Mutational analysis of a nanobody directed against MazG

The target is an archaeal MazG nucleotide pyrophosphohydrolase: MRCDLEELQKFVESEYFLKDFNRGVEATALWFVEEVGELAEAIIKGEGLEEEFADVLAWLLSLANLLNVDLCEAFKKKYLERTRRGAPP

The starting binder is a nanobody, numbered sequentially like the target: QVQLQESGGGLVQAGGSLRLSCAASGSISNLNYFGWYRQAPGKEREFVAAIGRVGGTNYADSVKGRFTISRDNAKNTVYLQMNSLKPEDTAVYYCAVREVYSSEFDYWGQGTQVTVSS

Folding the sequences together gives this model.
Amino acid sequence: MRCDLEELQKFVESEYFLKDFNRGVEATALWFVEEVGELAEAIIKGEGLEEEFADVLAWLLSLANLLNVDLCEAFKKKYLERTRRGAPP
Amino acid sequence: QVQLQESGGGLVQAGGSLRLSCAASGSISNLNYFGWYRQAPGKEREFVAAIGRVGGTNYADSVKGRFTISRDNAKNTVYLQMNSLKPEDTAVYYCAVREVYSSEFDYWGQGTQVTVSS
Repeated sequence: MRCDLEELQKFVESEYFLKDFNRGVEATALWFVEEVGELAEAIIKGEGLEEEFADVLAWLLSLANLLNVDLCEAFKKKYLERTRRGAPP
Repeated sequence: QVQLQESGGGLVQAGGSLRLSCAASGSISNLNYFGWYRQAPGKEREFVAAIGRVGGTNYADSVKGRFTISRDNAKNTVYLQMNSLKPEDTAVYYCAVREVYSSEFDYWGQGTQVTVSS
């Protein structure tokens, strides 16, 4: 699997569809916030950084899947299409 | 309100193929996950396959490798390609769709009969 945002989001959708569906949006959002806290703790301790970054990304991808957010397209629209719509640099 | 229109069912011999379609219309902007379920006579409705907005898929073990779910977001249509059909696949097949925020599939089609003769 290539490591790009579109493929990662599709992978998480395939792997976690039923778990995310059954857990629901609000609980998934709470777990995402909890995981951000775990990342902050990993930064303070200087250990576990790679795992916590991966977990934060995975929870964000799951939350986006539950809410119909295509992350790559959302990022492009917010930050890249601004330039293409003629906004001055 | 969302309306789901299934098509593509019918009679086929074992080993054959069918392609089911399910088109969604109405208030479609918040549709999230599509699924196919089936119900054989005297049995409970069972999960067959599901597909998410970005194309992630999930299948029941009994159909893995034989069935393929796909979707065309521009047409708001989901497909189920059914290959290597067996008499055990005989059932009414239902399309279902979830809206965002829902904990269940919110809308269901009327069903389409698939009959696989031995």

Structures and binding changes alike are a model's predictions for each variant, not measurements.

The I28->T, T57->L and F105->W form of the binder is predicted to grip the target more tightly than the starting design. In CDR3, F105 rests against target F21, whereas the larger tryptophan reaches both F17 and F21. Binder position 28 in CDR1 makes no lasting contact either way, and position 57 in CDR2 keeps its backbone hydrogen bond to target S14. Wider aromatic packing is a plausible cause, although no mutation is isolated. All three are carried forward into the incumbent, the best design so far.

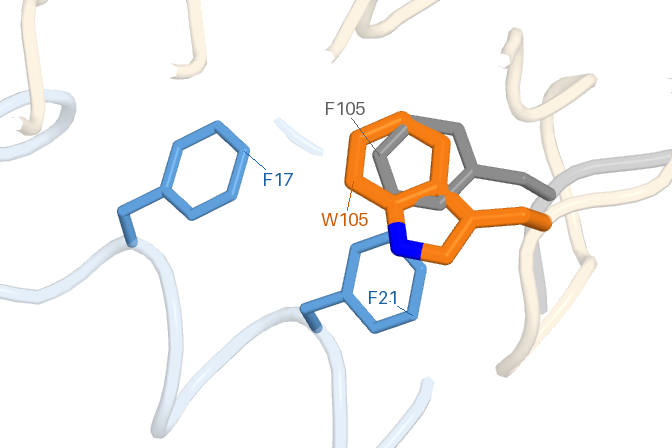
Binder F105->W beside target F17 and F21, with the old side chain gray, the new one orange and target residues blue. Each close-up shows one of several predicted models, with close polar atoms joined by dashes; the description keeps to bonds found in a majority of the models.

Carrying Y33->I, V54->Y and E104->D, the binder forms a predicted interaction far weaker than the incumbent's. In CDR1, Y33 lies against target E13, F17, F21 and L66, of which isoleucine retains only the phenylalanines. Binder Y54 adds target K10 and N65, while D104 loses a marginal contact with target F21. Hydrogen bonds from binder L31 and N32 to target N68, and from binder L57 to target S14, disappear. Despite some new contacts elsewhere, the loops appear to seat less well.

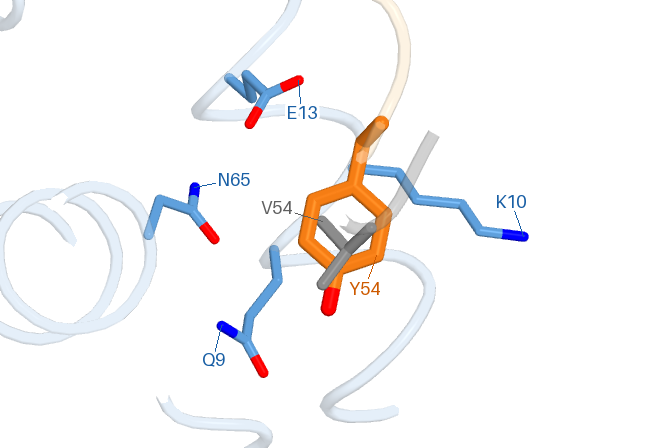
Binder V54->Y with target Q9, K10, E13 and N65.

Modelling Y33->I, V54->F and W105->F suggests much poorer binding. The binder cannot be placed reliably, so its new contacts are unknown. Both Y33 and W105 normally cover target F17 and F21, and shrinking them together may undermine that hydrophobic patch.

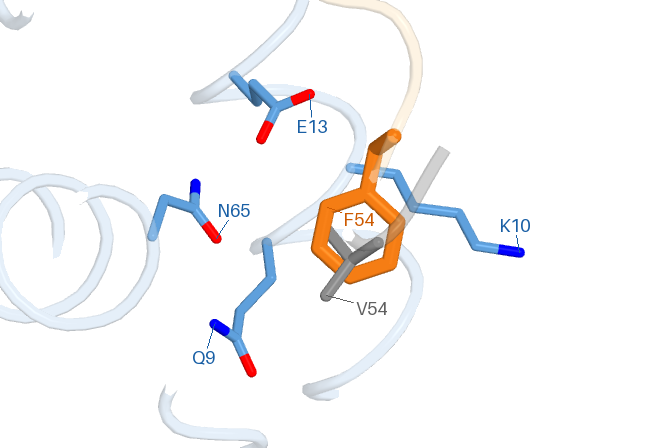
Binder V54->F with target Q9, K10, E13 and N65.

In the Y33->T and V100->G variant, the binder's predicted hold on the target is far weaker, and no dependable arrangement emerges. Threonine lacks the reach of the tyrosine ring, and glycine removes the CDR3 side chain that meets target L67 and N68. Either loss of packing could be responsible.

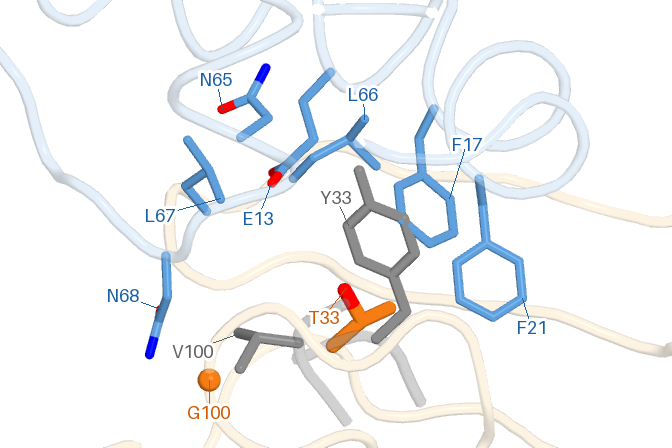
Binder Y33->T and V100->G with target E13, F17, F21 and N65 to N68.

The computed consequence of Y33->I, R98->K and E104->G is greatly weakened binding. Binder I33 retains only target F17. In CDR3, K98 still lies against target F21 but lacks arginine's hydrogen bond to the target L66 backbone, and position 104 remains peripheral. Binder F47 and N58 pick up target L18 while W105 leaves target F17, suggesting a shift that fails to replace the lost packing.

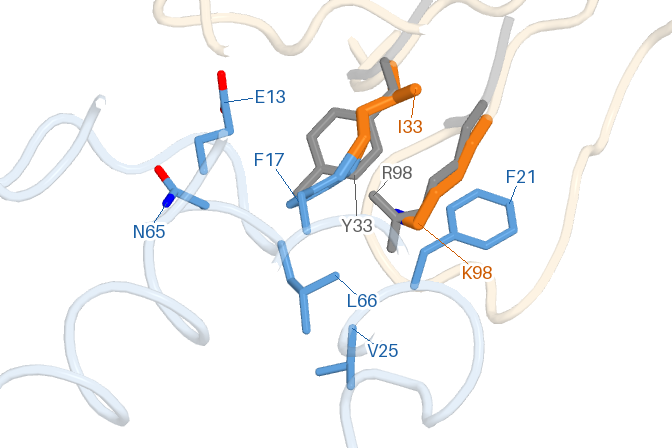
Binder Y33->I and R98->K with target E13, F17, F21 and L66.

The Y33->S, L57->T and W105->F form is expected to grip the target much less tightly. There is no trustworthy structure to interpret, but two of these mutations merely restore starting residues that were compatible with a defined interface. Suspicion therefore falls on binder S33, which is too small and polar to cover the surface that tyrosine does.

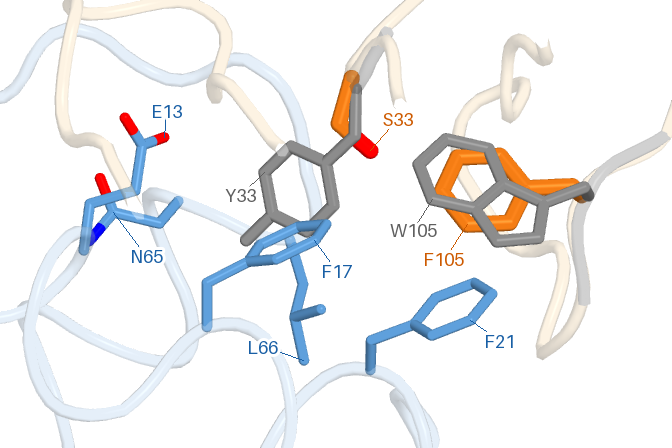
Binder Y33->S and W105->F with target E13, F17, F21 and L66.

With L57->F and E104->T, the binder forms a modelled interaction that roughly matches the incumbent's. Binder position 57 bonds to target S14 through its backbone, which phenylalanine preserves, and position 104 only grazes target F21 before and after. Neither side chain seems to contribute much, and the incumbent stays.

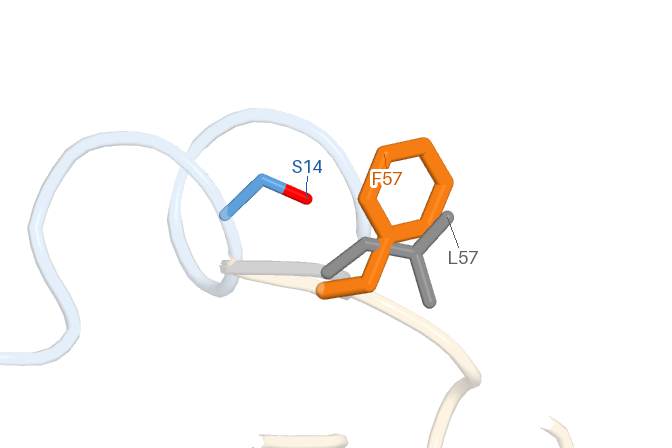
Binder L57->F with target S14.

Evaluating Y33->F suggests essentially unchanged binding in the model. Phenylalanine keeps the contacts with target E13, F17, F21 and L66. Because this single mutation removes only the hydroxyl, it implies that the ring is the useful part of binder Y33. The incumbent retains tyrosine.

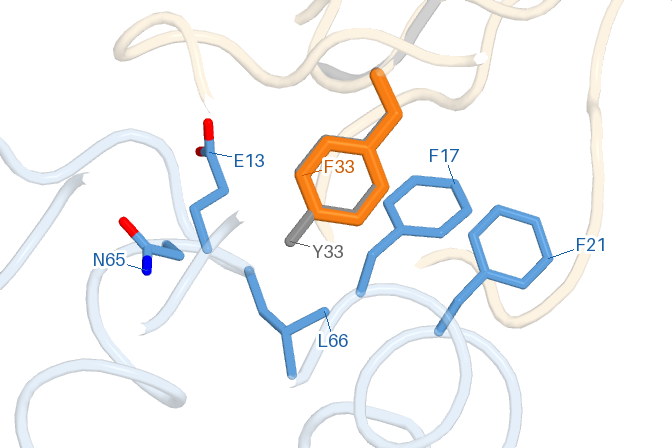
Binder Y33->F with target E13, F17, F21 and L66.

In the Y33->L, R53->W and V54->D variant, the computed hold is far weaker, and the binder's placement is uncertain. Leucine is hydrophobic but offers no flat ring, tryptophan adds rigid bulk near target N68, and aspartate puts a negative charge where valine rested against the acidic target E13. Any of these could contribute.

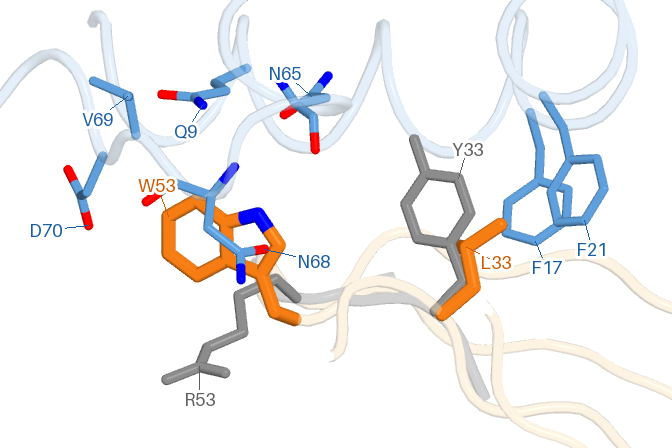
Binder Y33->L and R53->W, overlaid on the incumbent's pose, with target F17, F21, N65 and N68.

The predicted consequence of N30->E and S103->N is weakened binding. Binder position 30 remains at the fringe of target N68. In CDR3, S103 only skims target F21 and G24, whereas asparagine sits against G24 and hydrogen bonds to target E26 and the V25 backbone. These contacts do not explain the decline, and they show that extra hydrogen bonds need not improve a design.

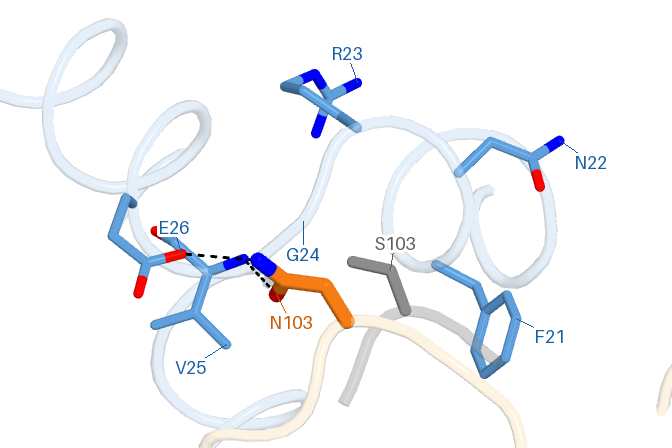
Binder S103->N with target F21, G24, V25 and E26.

The R53->Y form of the binder is predicted to grip the target more tightly. Like arginine, this CDR2 tyrosine contacts target N68 and bonds through its backbone to target E13. It also hydrogen bonds to the N68 backbone and packs against target V69. A rigid ring with a polar tip probably suits this target loop better than a flexible, charged chain. The design becomes the incumbent.

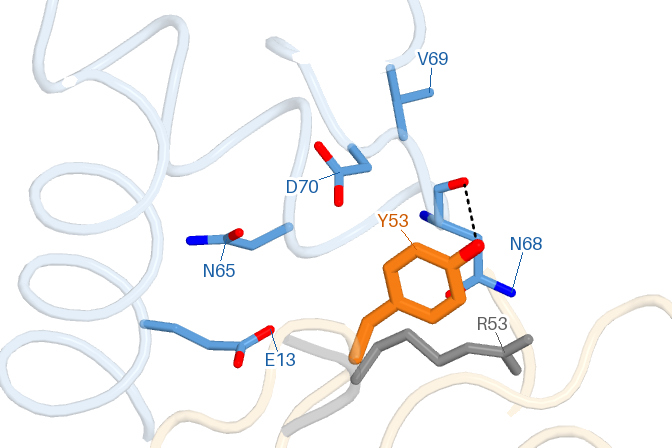
Binder R53->Y with target E13, N68 and V69.

Carrying Y53->T and V100->L, the binder forms a predicted interaction weaker than that of the new incumbent. Threonine packs and hydrogen bonds at target N65 and N68, but gives up V69 and the bond to the N68 backbone. Binder L100 meets target L67 and N68 just as valine does. The shorter reach at position 53 may be the cost, although the larger leucine cannot be excluded.

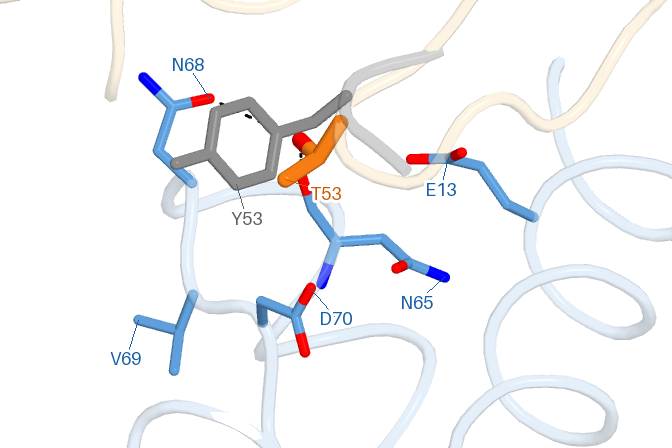
Binder Y53->T with target E13, N65, N68 and V69.

Modelling G52->S and S103->E suggests much poorer binding, with no reliable complex. Binder G52 lies near target E13, just ahead of the CDR2 backbone that bonds to it, so a side chain here could crowd or reshape the loop. Glutamate also brings a charge to the edge of target residues F21 to G24, and the two effects cannot be separated.

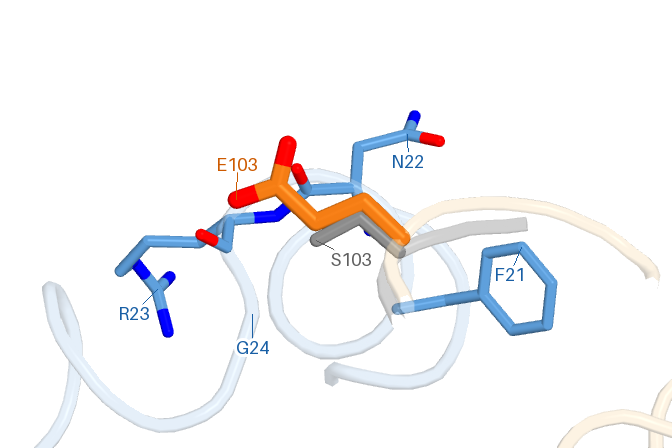
Binder S103->E, overlaid on the incumbent's pose, with target F21, N22, R23 and G24.

In the Y53->K, G55->R and R98->Y variant, the expected hold is far weaker, and the model settles on no clear binding mode. The design removes the favorable tyrosine at binder position 53, enlarges a glycine whose backbone bonds to target E13, and replaces the arginine beside target F21 and L66. Adding positive charge near E13 apparently does not compensate.

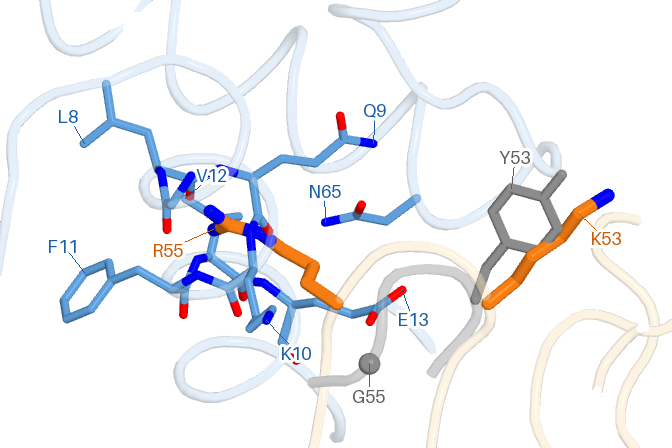
Binder G55->R and Y53->K, overlaid on the incumbent's pose, with target E7 to E13 and N65.

The modelled consequence of L31->Y, A50->Y and Y101->L is greatly weakened binding. Where binder A50 simply abuts target F17, tyrosine also reaches L18 and bonds to the target backbone at E13 and S14. However, binder position 31 loses its bond to target N68, and binder N32 loses those to N65 and N68. Binder L101 keeps target L67 but not V25, and Y33 trades target F21 for new hydrogen bonds. The bulk at position 50 may displace CDR1, though the other mutations could share the blame.

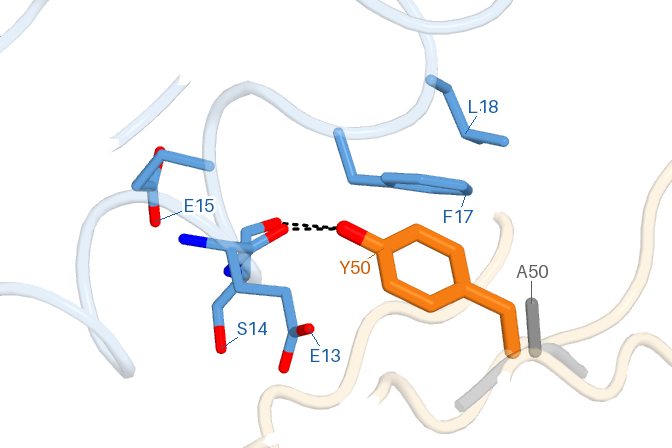
Binder A50->Y with target E13, S14, F17 and L18.

The Y33->F, G52->A and V54->A form is predicted to grip the target much less tightly and has no well-defined position on it. Since Y33->F alone is neutral in an earlier incumbent, the CDR2 mutations are the likelier cause. Even a methyl group may be unwelcome at binder position 52, while alanine at 54 offers less surface to target Q9 and E13.

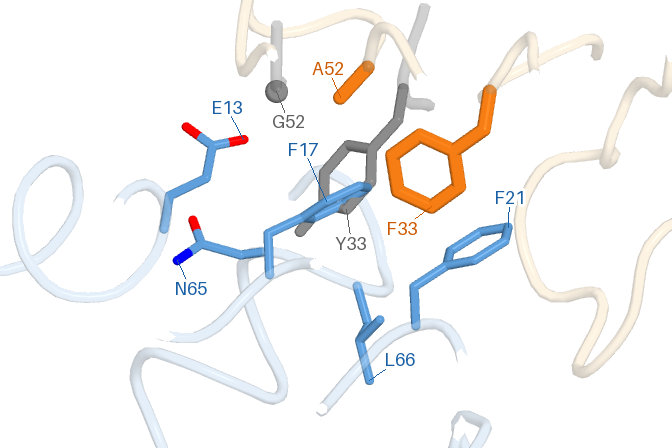
Binder Y33->F and G52->A with target E13, F17, F21 and L66.

With V54->F and R98->K, the binder forms a computed interaction stronger than the incumbent's. Phenylalanine keeps valine's contacts with target Q9 and E13 and extends to N65, N68, V69 and D70. Binder K98 stays on target F21 without the bond to L66, a target residue that binder N32 now packs against. Binder Y53 releases target V69, and W105 releases target F17. The ring's bridging of two target segments plausibly outweighs these losses, though neither mutation is tested alone. Both appeared earlier in much poorer designs containing Y33->I, which further implicates that mutation. Both now enter the incumbent.

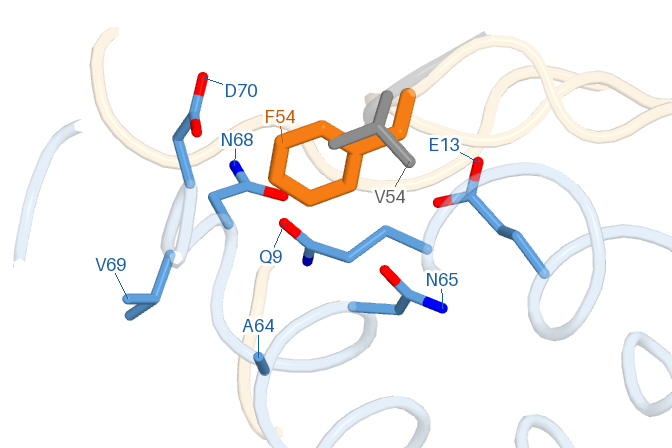
Binder V54->F with target Q9, E13, N65, N68, V69 and D70.

Modelling G52->K, L57->V and S103->G suggests much poorer binding, and the resulting complex is too uncertain to yield contacts. Binder position 57 has accepted several side chains, and S103 only brushes the target. The long lysine replacing G52 is thus the leading suspect, consistent with the other designs that lose this glycine.

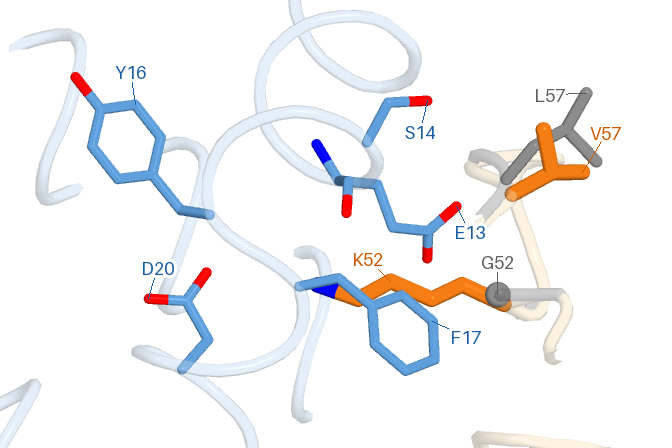
Binder G52->K and L57->V, overlaid on the incumbent's pose, with target E13, S14 and F17.

The best design overall carries I28->T, R53->Y, V54->F, T57->L, R98->K and F105->W. It has a confidently modelled interface and is predicted to bind far better than the starting design. Its sequence is: QVQLQESGGGLVQAGGSLRLSCAASGSTSNLNYFGWYRQAPGKEREFVAAIGYFGGLNYADSVKGRFTISRDNAKNTVYLQMNSLKPEDTAVYYCAVKEVYSSEWDYWGQGTQVTVSS

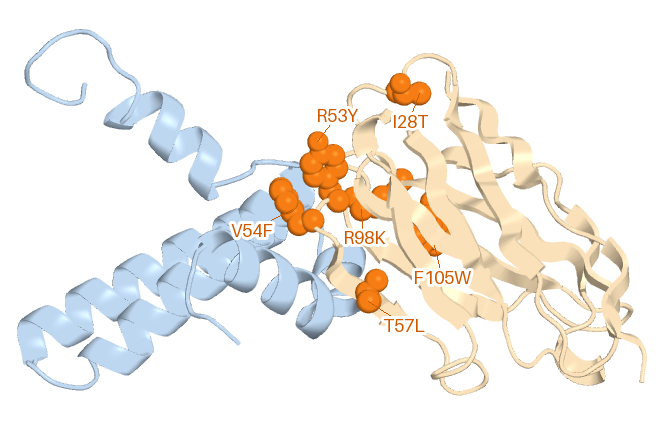
The final complex, with the target pale blue, the binder pale orange and side chains that differ from the start as orange spheres.

Against this target, the predictions favor aromatic packing around a preserved set of hydrogen bonds. Target F17 and F21 are best met by tyrosine or phenylalanine at binder position 33, supported by a small A50, W105 and a long lysine or arginine at 98. In CDR2, the favored Y53 and F54 reach the target loop around N68, while the backbone of binder residues 53 to 57 holds target E13 and S14. Binder L31 and N32 supply hydrogen bonds around target N65 and N68, and binder V100 and Y101 cover target L67, with the tyrosine also reaching V25.

The predictions disfavor a nonaromatic residue at binder position 33 and any tested replacement of G52, although these are only seen alongside other mutations. More tentatively, they argue against bulk at 50, new charges at 53 to 55 and smaller side chains at 100 and 101. Positions 57 and 104 tolerate some variation, and added polar contacts at 103 show no benefit in the design that makes them.